# Substitutions in a helical minibinder against a Treponema signal-transduction protein

The site on this putative signal-transduction protein from Treponema posed a mixed chemical problem. Leucines, an isoleucine and a tyrosine formed a nonpolar helical surface, bordered by lysines, acidic residues and loops. A binder had to cover the greasy part while accommodating the charges and backbone groups around it.

Target sequence: MIIKDVMTKNPVCVEENTPITEAKQLMLKNGFGKLPVLNSSKKLVGIITKNDIAKASPSEATTLDMYEISYLLSKLTCGKCMTKKVLTVSENEVVEEAARLMIDNEIGCVPVVENDVVVGIVTESDLFQLFTNMFGARYKGVRANFYMQDKPGQLAGFAAKVAEAKGNVIAIVTRESEKQGTRRVTVKATDISIDSMKSILAESNAEIIDIRVI

Starting 68-residue minibinder: SAELRRRLAAVRREMRRLFNAMLRLIESDDDSMSEEEFVRILHRKMRRYIELRREEVELMRMIAEADQ

Folding the sequences together gives this model.
């Protein structure tokens, strides 16, 4: 999957001269923790976050201080408080690159830019939605998690046996295994019984970690 | 007491100076300062202003007690 297929399109953005109090309201209204900041030419120049706004506001303030502090905060703009070094991705990049950037840099979203113009944003929510789709979380069926030999043809042979049993594989995910010479595999299939799946796994020399109807 | 009132006046002068410094910092077009440095400096000044406000309140209480 590429970022264009997963990203939030037409993200809410603010301008450099937007007061941080207005940006906070937009974040609250739309359920976002971050907003791209654009210049007068509509080019990306930064990102403003709830943390950026919070850092400008002293948590020690009391009602005695709020008149003066609120006045000062009303004069602060996104351009003054924003993070200017913004990591971005192209809409044609692979989705796992956006995820890697978010993890490696401890950030909750990545603006998607083409020719200096924001065309979208990849959020943690977008990635969670992709995750649920990859595992077929919204489908009912037999879910099996197992070790399989890490050899050519093993996965193909398993899938062929499921098809022979009239099962429909709706999700298949592999990952590194702590057992040498194996892969960890998760499969979700419909139109097949749990007993048939167990038999197929046994025929495939797979070691079951977990199997259930879900 | 004259001593408490002199201290209160000094605290109030510093608060006024600090508020104006914060407003000038916010309105400045100084591009040489990073956003991290700007926020850090402003936040430190705001904290100092809050501390002075607390000192002002305590001095006012002490003056009120001395006048009884």
């Amino acid at each position: 999957m590429i970022i264009k297929d997963v990203m939030t399109k037409n993200p809410v953005c603010v301008e450099e001269n937007t007061p941080i109090t207005e940006a906070k309201q937009l974040m609250l209204k739309n359920g976002f923790g971050k907003l791209p900041v654009l210049n007068s030419s509509k080019k990306l120049v930064g990102i403003i976050t709830k943390n950026d706004i919070a850092k400008a506001s002293p948590s020690e303030a009391t009602t005695l201080d709020m008149y003066e502090i609120s006045y000062l905060l009303s004069k602060l703009t996104c351009g003054k408080c924003m993070t200017k070094k913004v990591l971005t991705v192209s809409e044609n990049e692979v989705v796992e690159e956006a995820a890697r950037l978010m993890i490696d840099n401890e950030i909750g979203c990545v603006p998607v830019v083409e020719n200096d113009v924001v065309v979208g944003i990849v959020t943690e929510s977008d990635l969670f939605q992709l995750f649920t789709n990859m595992f077929g979380a919204r489908y009912k069926g037999v879910r099996a998690n197992f070790y399989m030999q890490d050899k050519p043809g093993q996965l193909a042979g398993f899938a062929a046996k499921v098809a022979e049993a009239k099962g429909n594989v709706i999700a298949i995910v592999t990952r590194e295994s702590e057992k040498q010479g194996t892969r960890r595999v998760t499969v979700k299939a419909t139109d097949i019984s749990i007993d048939s799946m167990k038999s197929i796994l046994a025929e495939s020399n797979a070691e079951i970690i977990d199997i259930r109807v879900i | 007491s004259a001593e408490l009132r002199r201290r209160l006046a000094a605290v109030r002068r510093e608060m006024r100076r600090l508020f104006n410094a914060m407003l000038r910092l916010i309105e400045s077009d100084d591009d040489s300062m990073s956003e991290e440095e700007f926020v850090r400096i402003l936040h430190r000044k705001m904290r100092r202003y809050i501390e002075l406000r607390r000192e002002e309140v305590e001095l006012m209480r002490m003056i009120a007690e001395a006048d009884q």

All structures and binding outcomes here were predicted by computer, and none was measured. Each trial was compared with the parent sequence, meaning the best design up to that point.

## 1. I26M

The substitution I26M, in the binder's first helix, ranked worse. Ile26 had rested against target Leu72, Lys75 and Leu76, whereas the methionine variant could not be placed reliably. A compact, branched side chain may have suited this patch better than a long, flexible one.

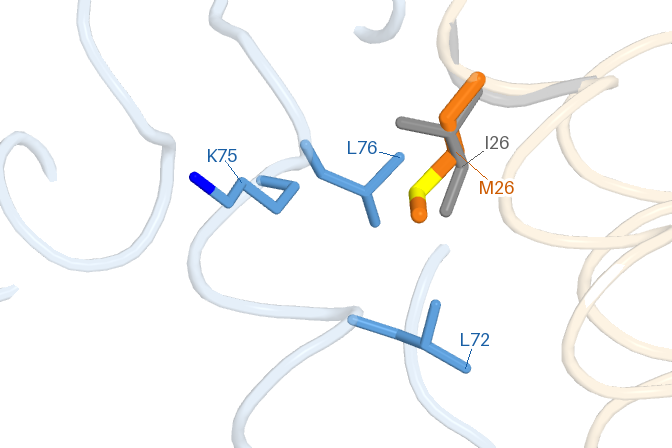
I26M beside target Leu72, Lys75 and Leu76, with the old side chain in gray, the new one in orange and target residues in blue. In every panel, a dashed line is a polar contact in that particular model; only those that persist from model to model count as bonds in the text.

## 2. F19P+F38L

F19P+F38L gave a far poorer predicted binder, with no dependable bound structure. Binder Phe19 had covered target Glu68, Tyr71 and Leu72, while Phe38, in the second helix, had met target Leu76 and Lys80. Both rings were removed and proline probably distorted the first helix, but the two effects could not be separated.

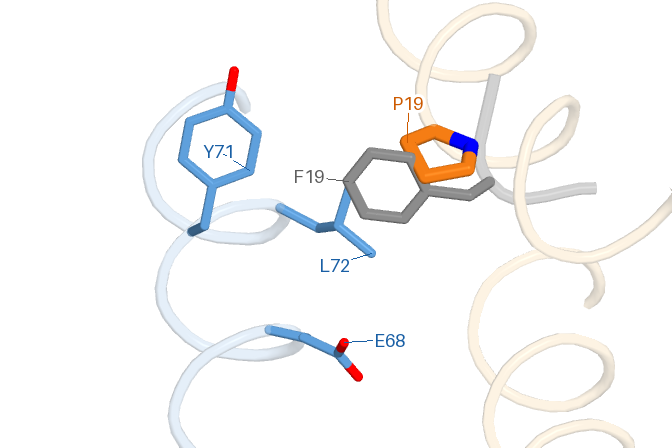
F19P with target Glu68, Tyr71 and Leu72.

## 3. I26E

With I26E, predicted affinity decreased sharply and the binding geometry became uncertain. A carboxylate replaced the hydrocarbon that had lain on target Leu72 and Leu76. Burying that charge likely cost more than the target's nearby Lys75 could repay.

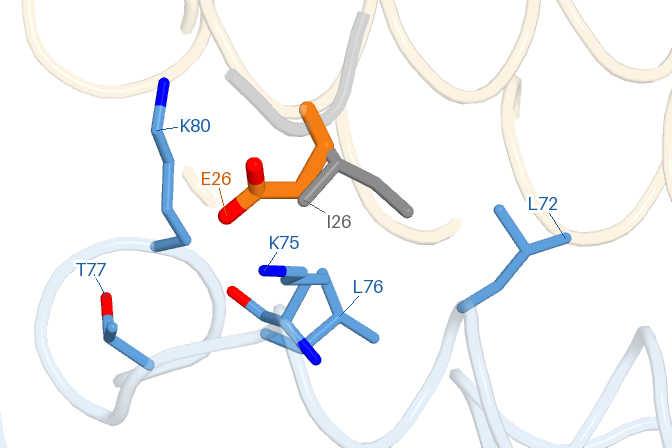
I26E overlaid on the earlier design's pose, near target Leu72, Lys75 and Leu76.

## 4. R47E+Y49F

R47E+Y49F, both in the second helix, ranked better and became the parent sequence. Binder Arg47 had formed a salt bridge with target Glu60; Glu47 instead hydrogen-bonded to target Ser59, including its backbone. Phe49 lay against target Glu68, as the tyrosine had. Binder His43 also gained a hydrogen bond to the target's Ser57 backbone, and binder Leu23 reached target Tyr71. Better pairing with the loop may have helped, though neither substitution was tested alone.

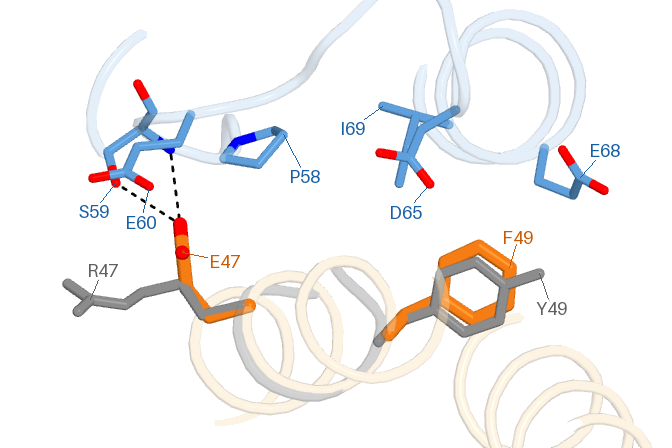
R47E+Y49F with target Ser59, Glu60 and Glu68.

## 5. L23F

L23F left predicted binding essentially unchanged and was not kept. Phenylalanine touched target Tyr71 and Leu72 from the first helix, just as leucine had, so the extra bulk apparently added little.

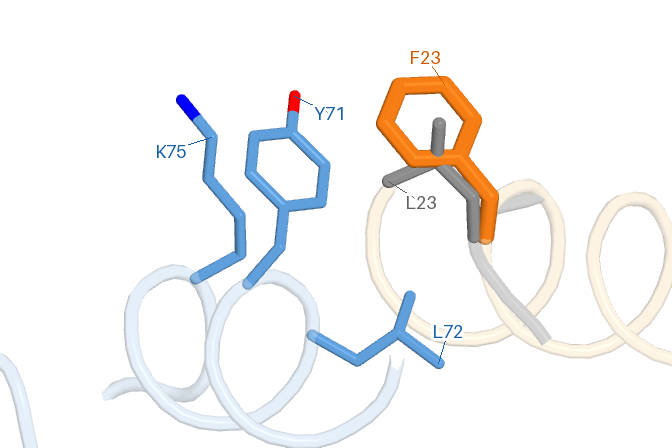
L23F beside target Tyr71, Leu72 and Lys75.

## 6. S28Y

S28Y, in the loop between the binder's helices, ranked level with the parent sequence, which was retained. The backbone hydrogen bond from Ser28 to target Lys80 disappeared, and tyrosine found no lasting partner. Binder Asp29 gained a salt bridge to that lysine, possibly compensating.

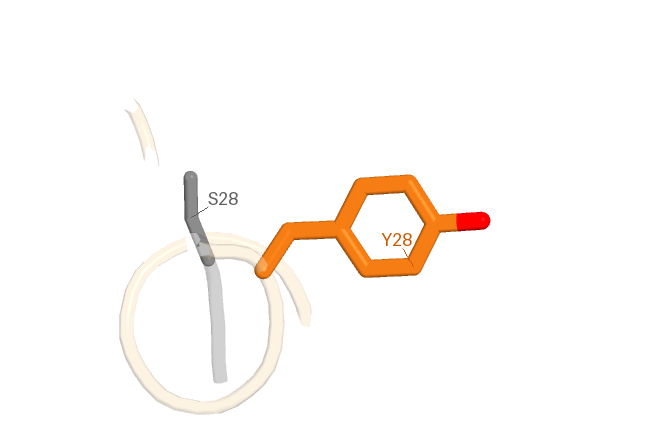
S28Y, with no target residue near enough to be drawn.

## 7. E47Y

E47Y was predicted to impair binding. Tyrosine kept the hydrogen bonds to target Ser59 and added contact with Pro58 and Glu60, but binder His43 lost its bond to the target's Ser57 backbone. The larger ring may have disturbed the fit along this loop.

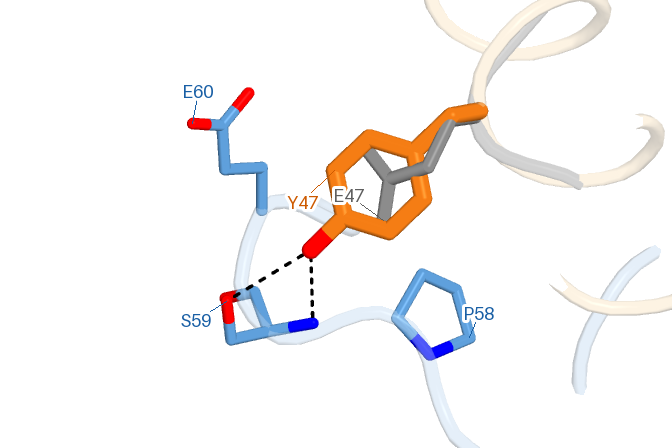
E47Y against target Pro58, Ser59 and Glu60.

## 8. R53V

The modelled interaction got weaker with R53V. From the second helix, Arg53 had touched target Leu64 and formed salt bridges with Asp65 and Glu68. Valine reached only target Met66. Although binder Phe49 and Ile50 gained nonpolar contacts, these apparently did not make up for the lost charge pairing.

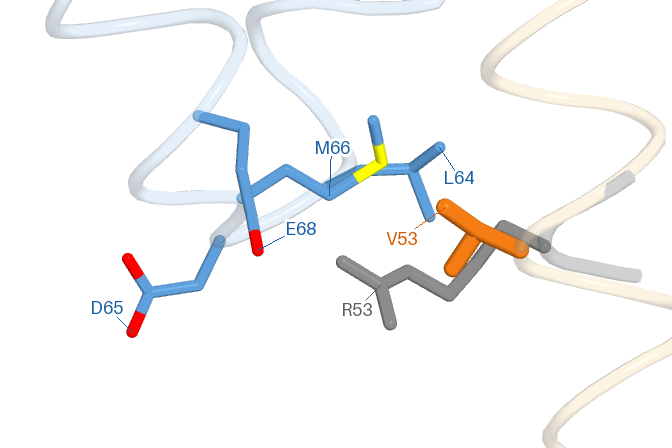
R53V among target Leu64, Asp65, Met66 and Glu68.

## 9. I50T+R53I

I50T+R53I ranked far worse and yielded no trustworthy complex. Binder Ile50 had sat against target Pro58, Ala61 and Asp65. Threonine offered less nonpolar surface, and isoleucine could not reproduce the salt bridges of Arg53. The losses plausibly compounded, although their shares were unknown.

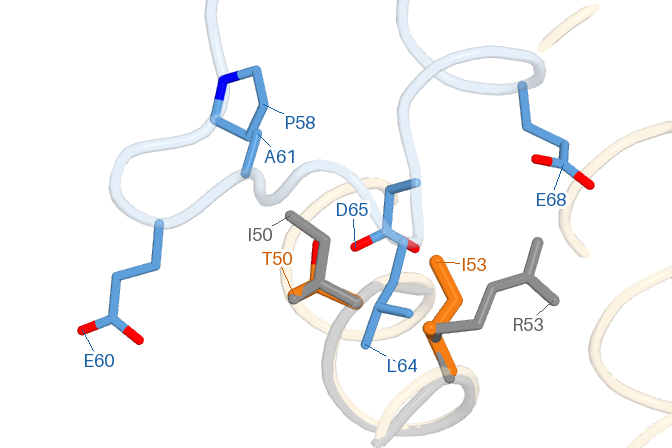
I50T+R53I overlaid on the earlier design's pose, near target Pro58, Ala61, Asp65 and Glu68.

## 10. F49I

F49I caused a large decrease in predicted affinity, leaving the binder's placement unresolved. Phe49 had leaned only on target Glu68, a contact too modest to explain the drop. Since both tyrosine and phenylalanine had been accommodated here, the reach or flat shape of a ring probably mattered.

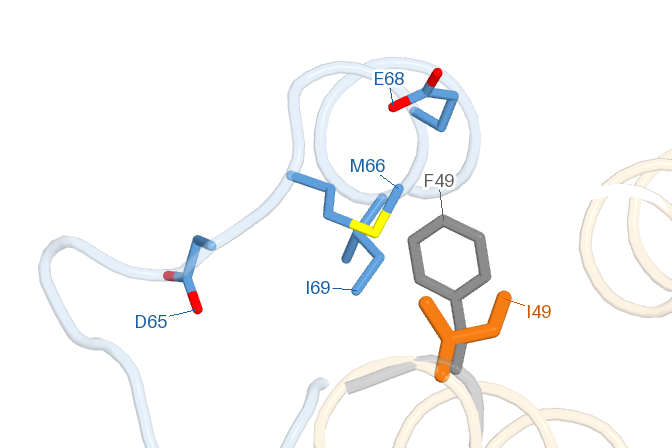
F49I with target Asp65, Met66, Glu68 and Ile69.

## 11. F38Y

F38Y made no appreciable difference to the ranking and was set aside. Tyrosine preserved the contacts with target Leu76 and Lys80, while packing elsewhere showed both gains and losses. The added hydroxyl seemed merely tolerated.

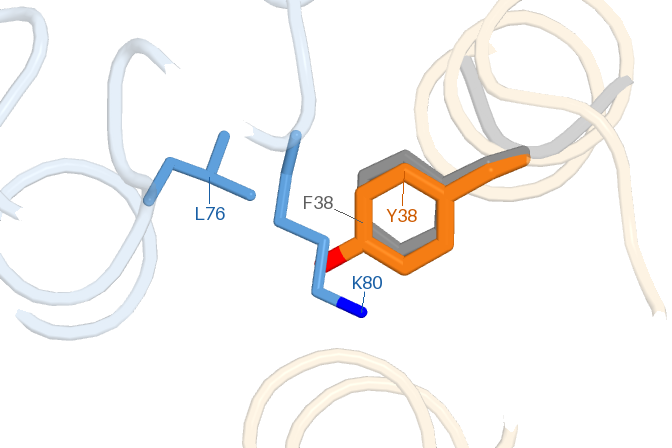
F38Y beside target Leu76 and Lys80.

## 12. S28N+R54M

Predicted affinity held steady with S28N+R54M, and the parent sequence stayed. Asn28 maintained the hydrogen bond to target Lys80, as a backbone interaction can. Binder position 54 exchanged a salt bridge with target Glu60 for contact with Thr62, suggesting that this bridge was dispensable.

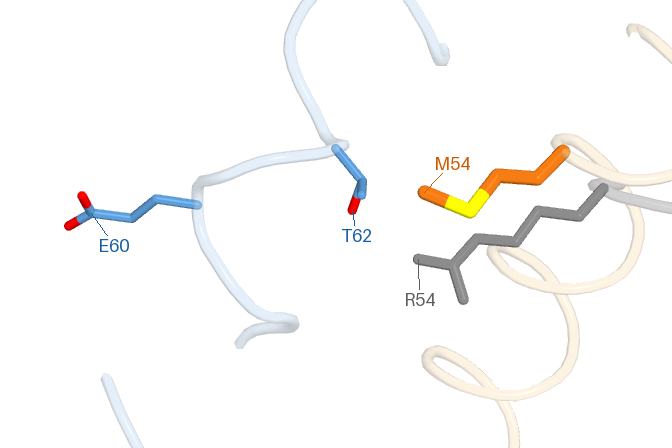
R54M with target Glu60 and Thr62.

## 13. L23V+I50Y

L23V+I50Y was a poorer predicted binder. The shorter Val23 only grazed target Tyr71 and Leu72. Tyr50 spread across target Pro58, Leu64, Met66 and Ile69 and hydrogen-bonded to the Leu64 backbone, but binder Arg53 lost its salt bridge to target Asp65. Either the thinner packing at 23 or the rearrangement around 50 could have been responsible.

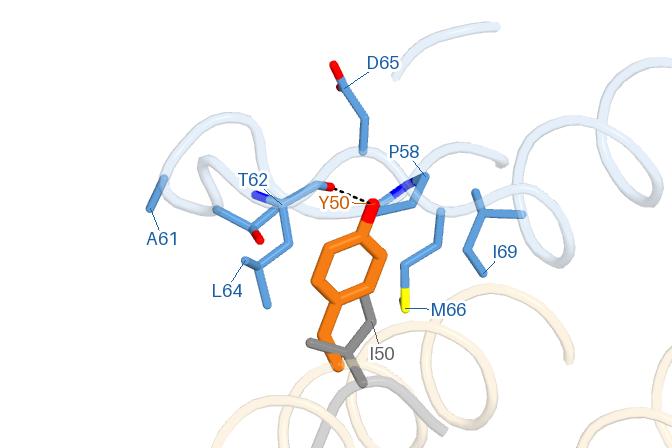
I50Y among target Pro58, Leu64, Met66 and Ile69.

## 14. L25M

L25M, late in the first helix, was predicted to improve binding and was carried forward. Leucine and methionine both merely brushed target Lys80, and binder Arg54 lost its salt bridge with target Glu60. The contacts did not explain the gain.

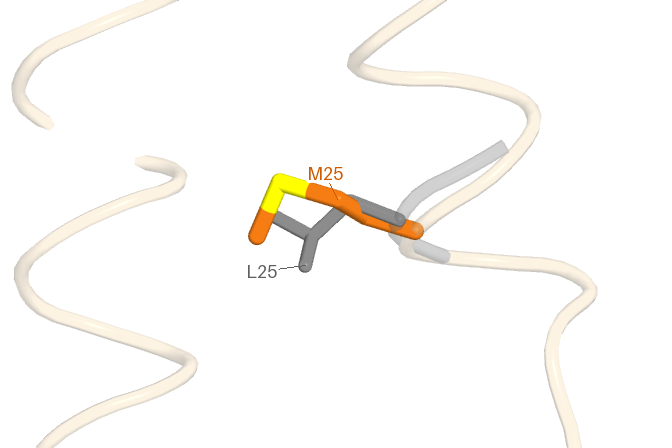
L25M, with no target residue close enough to show.

## 15. L42D

The modelled interaction became far weaker with L42D, and no reliable arrangement emerged. Leu42, in the second helix, had nestled against target Leu76. Aspartate, short, charged and a poor helix former, was presumably ill suited to that nonpolar contact.

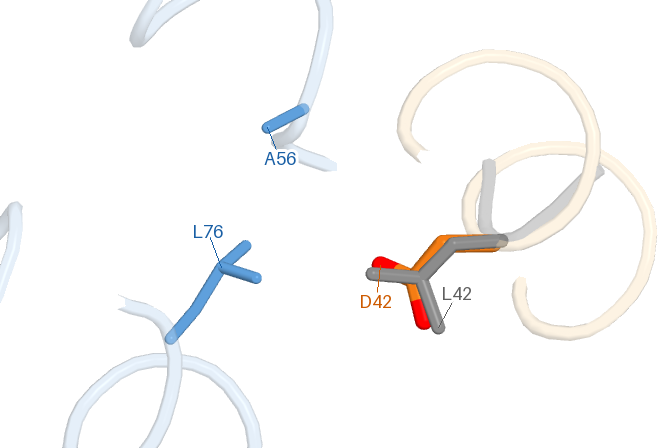
L42D overlaid on the earlier design's pose, beside target Ala56 and Leu76.

## 16. E35N

E35N increased predicted affinity and entered the parent sequence. Near the start of the second helix, Glu35 had touched target Lys80 and formed a salt bridge with Lys84. Asn35 kept the Lys80 contact and hydrogen-bonded to the target backbone at Gly79 and Met82. Unlike a carboxylate, its amide can donate hydrogen bonds, which probably suited this stretch of backbone.

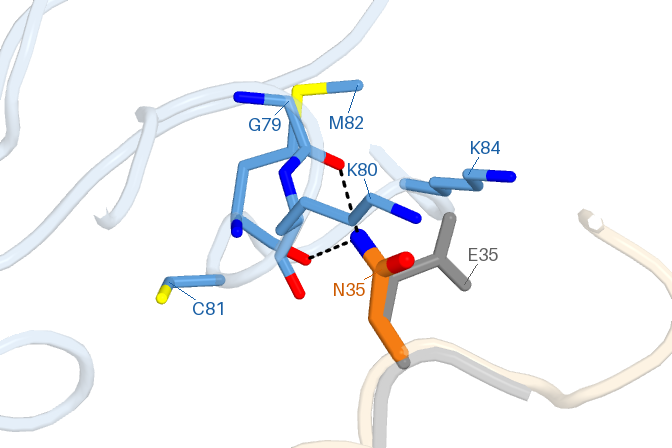
E35N with target Gly79, Lys80, Met82 and Lys84.

## 17. L23E+K45M

L23E+K45M ranked about the same and was not adopted. Glu23 gave up leucine's contact with target Leu72 but stayed against Tyr71 and hydrogen-bonded to it, perhaps an even trade. Neither lysine nor methionine at binder position 45 engaged the target consistently.

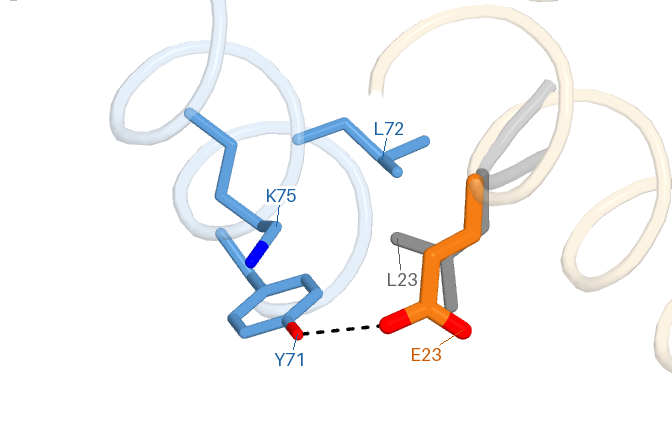
L23E beside target Tyr71, Leu72 and Lys75.

## The best design and what the predictions favored

The best design carried L25M+E35N+R47E+Y49F, ranked far better than the start and had a confidently predicted interface.

Final sequence: SAELRRRLAAVRREMRRLFNAMLRMIESDDDSMSNEEFVRILHRKMERFIELRREEVELMRMIAEADQ

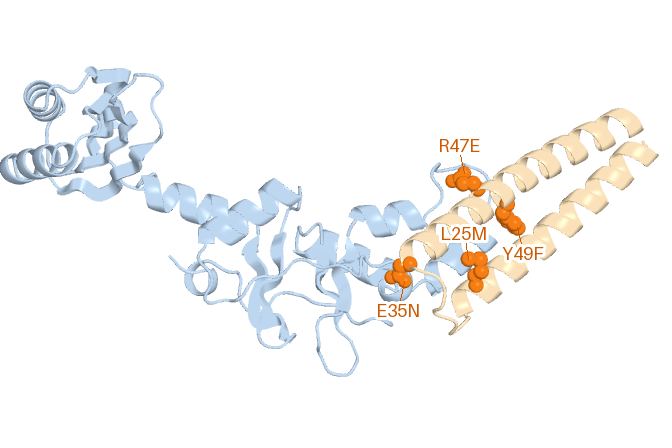
The whole final complex, with the target in pale blue, the binder in pale orange and side chains that differ from the start as orange spheres.

The predictions favored a nonpolar core, with binder Phe19, Met22, Ile26, Phe38, Leu42 and Met46 covering the target surface around Leu72 and Leu76. Isoleucine was preferred to methionine at 26, and either phenylalanine or tyrosine served at 38. Further along, an aromatic ring at 49 and isoleucine at 50 suited the target surface formed by Pro58, Met66, Glu68 and Ile69.

Around that core, the predictions favored specific polar partners: Asn35 for the target backbone at Gly79 and Met82, His43 and Glu47 for the target loop at Ser57 and Ser59, and Arg53 for target Glu68. Methionine was preferred at 25 for unclear reasons, while binder positions 23, 28 and 54 tolerated some variety.

The changes to avoid were acidic residues at 26 or 42, loss of the ring at 49, tyrosine at 47 and a branched nonpolar residue at 53. Proline at 19, leucine at 38, valine at 23 and replacements of Ile50 were also suspect, although each appeared only in a paired trial.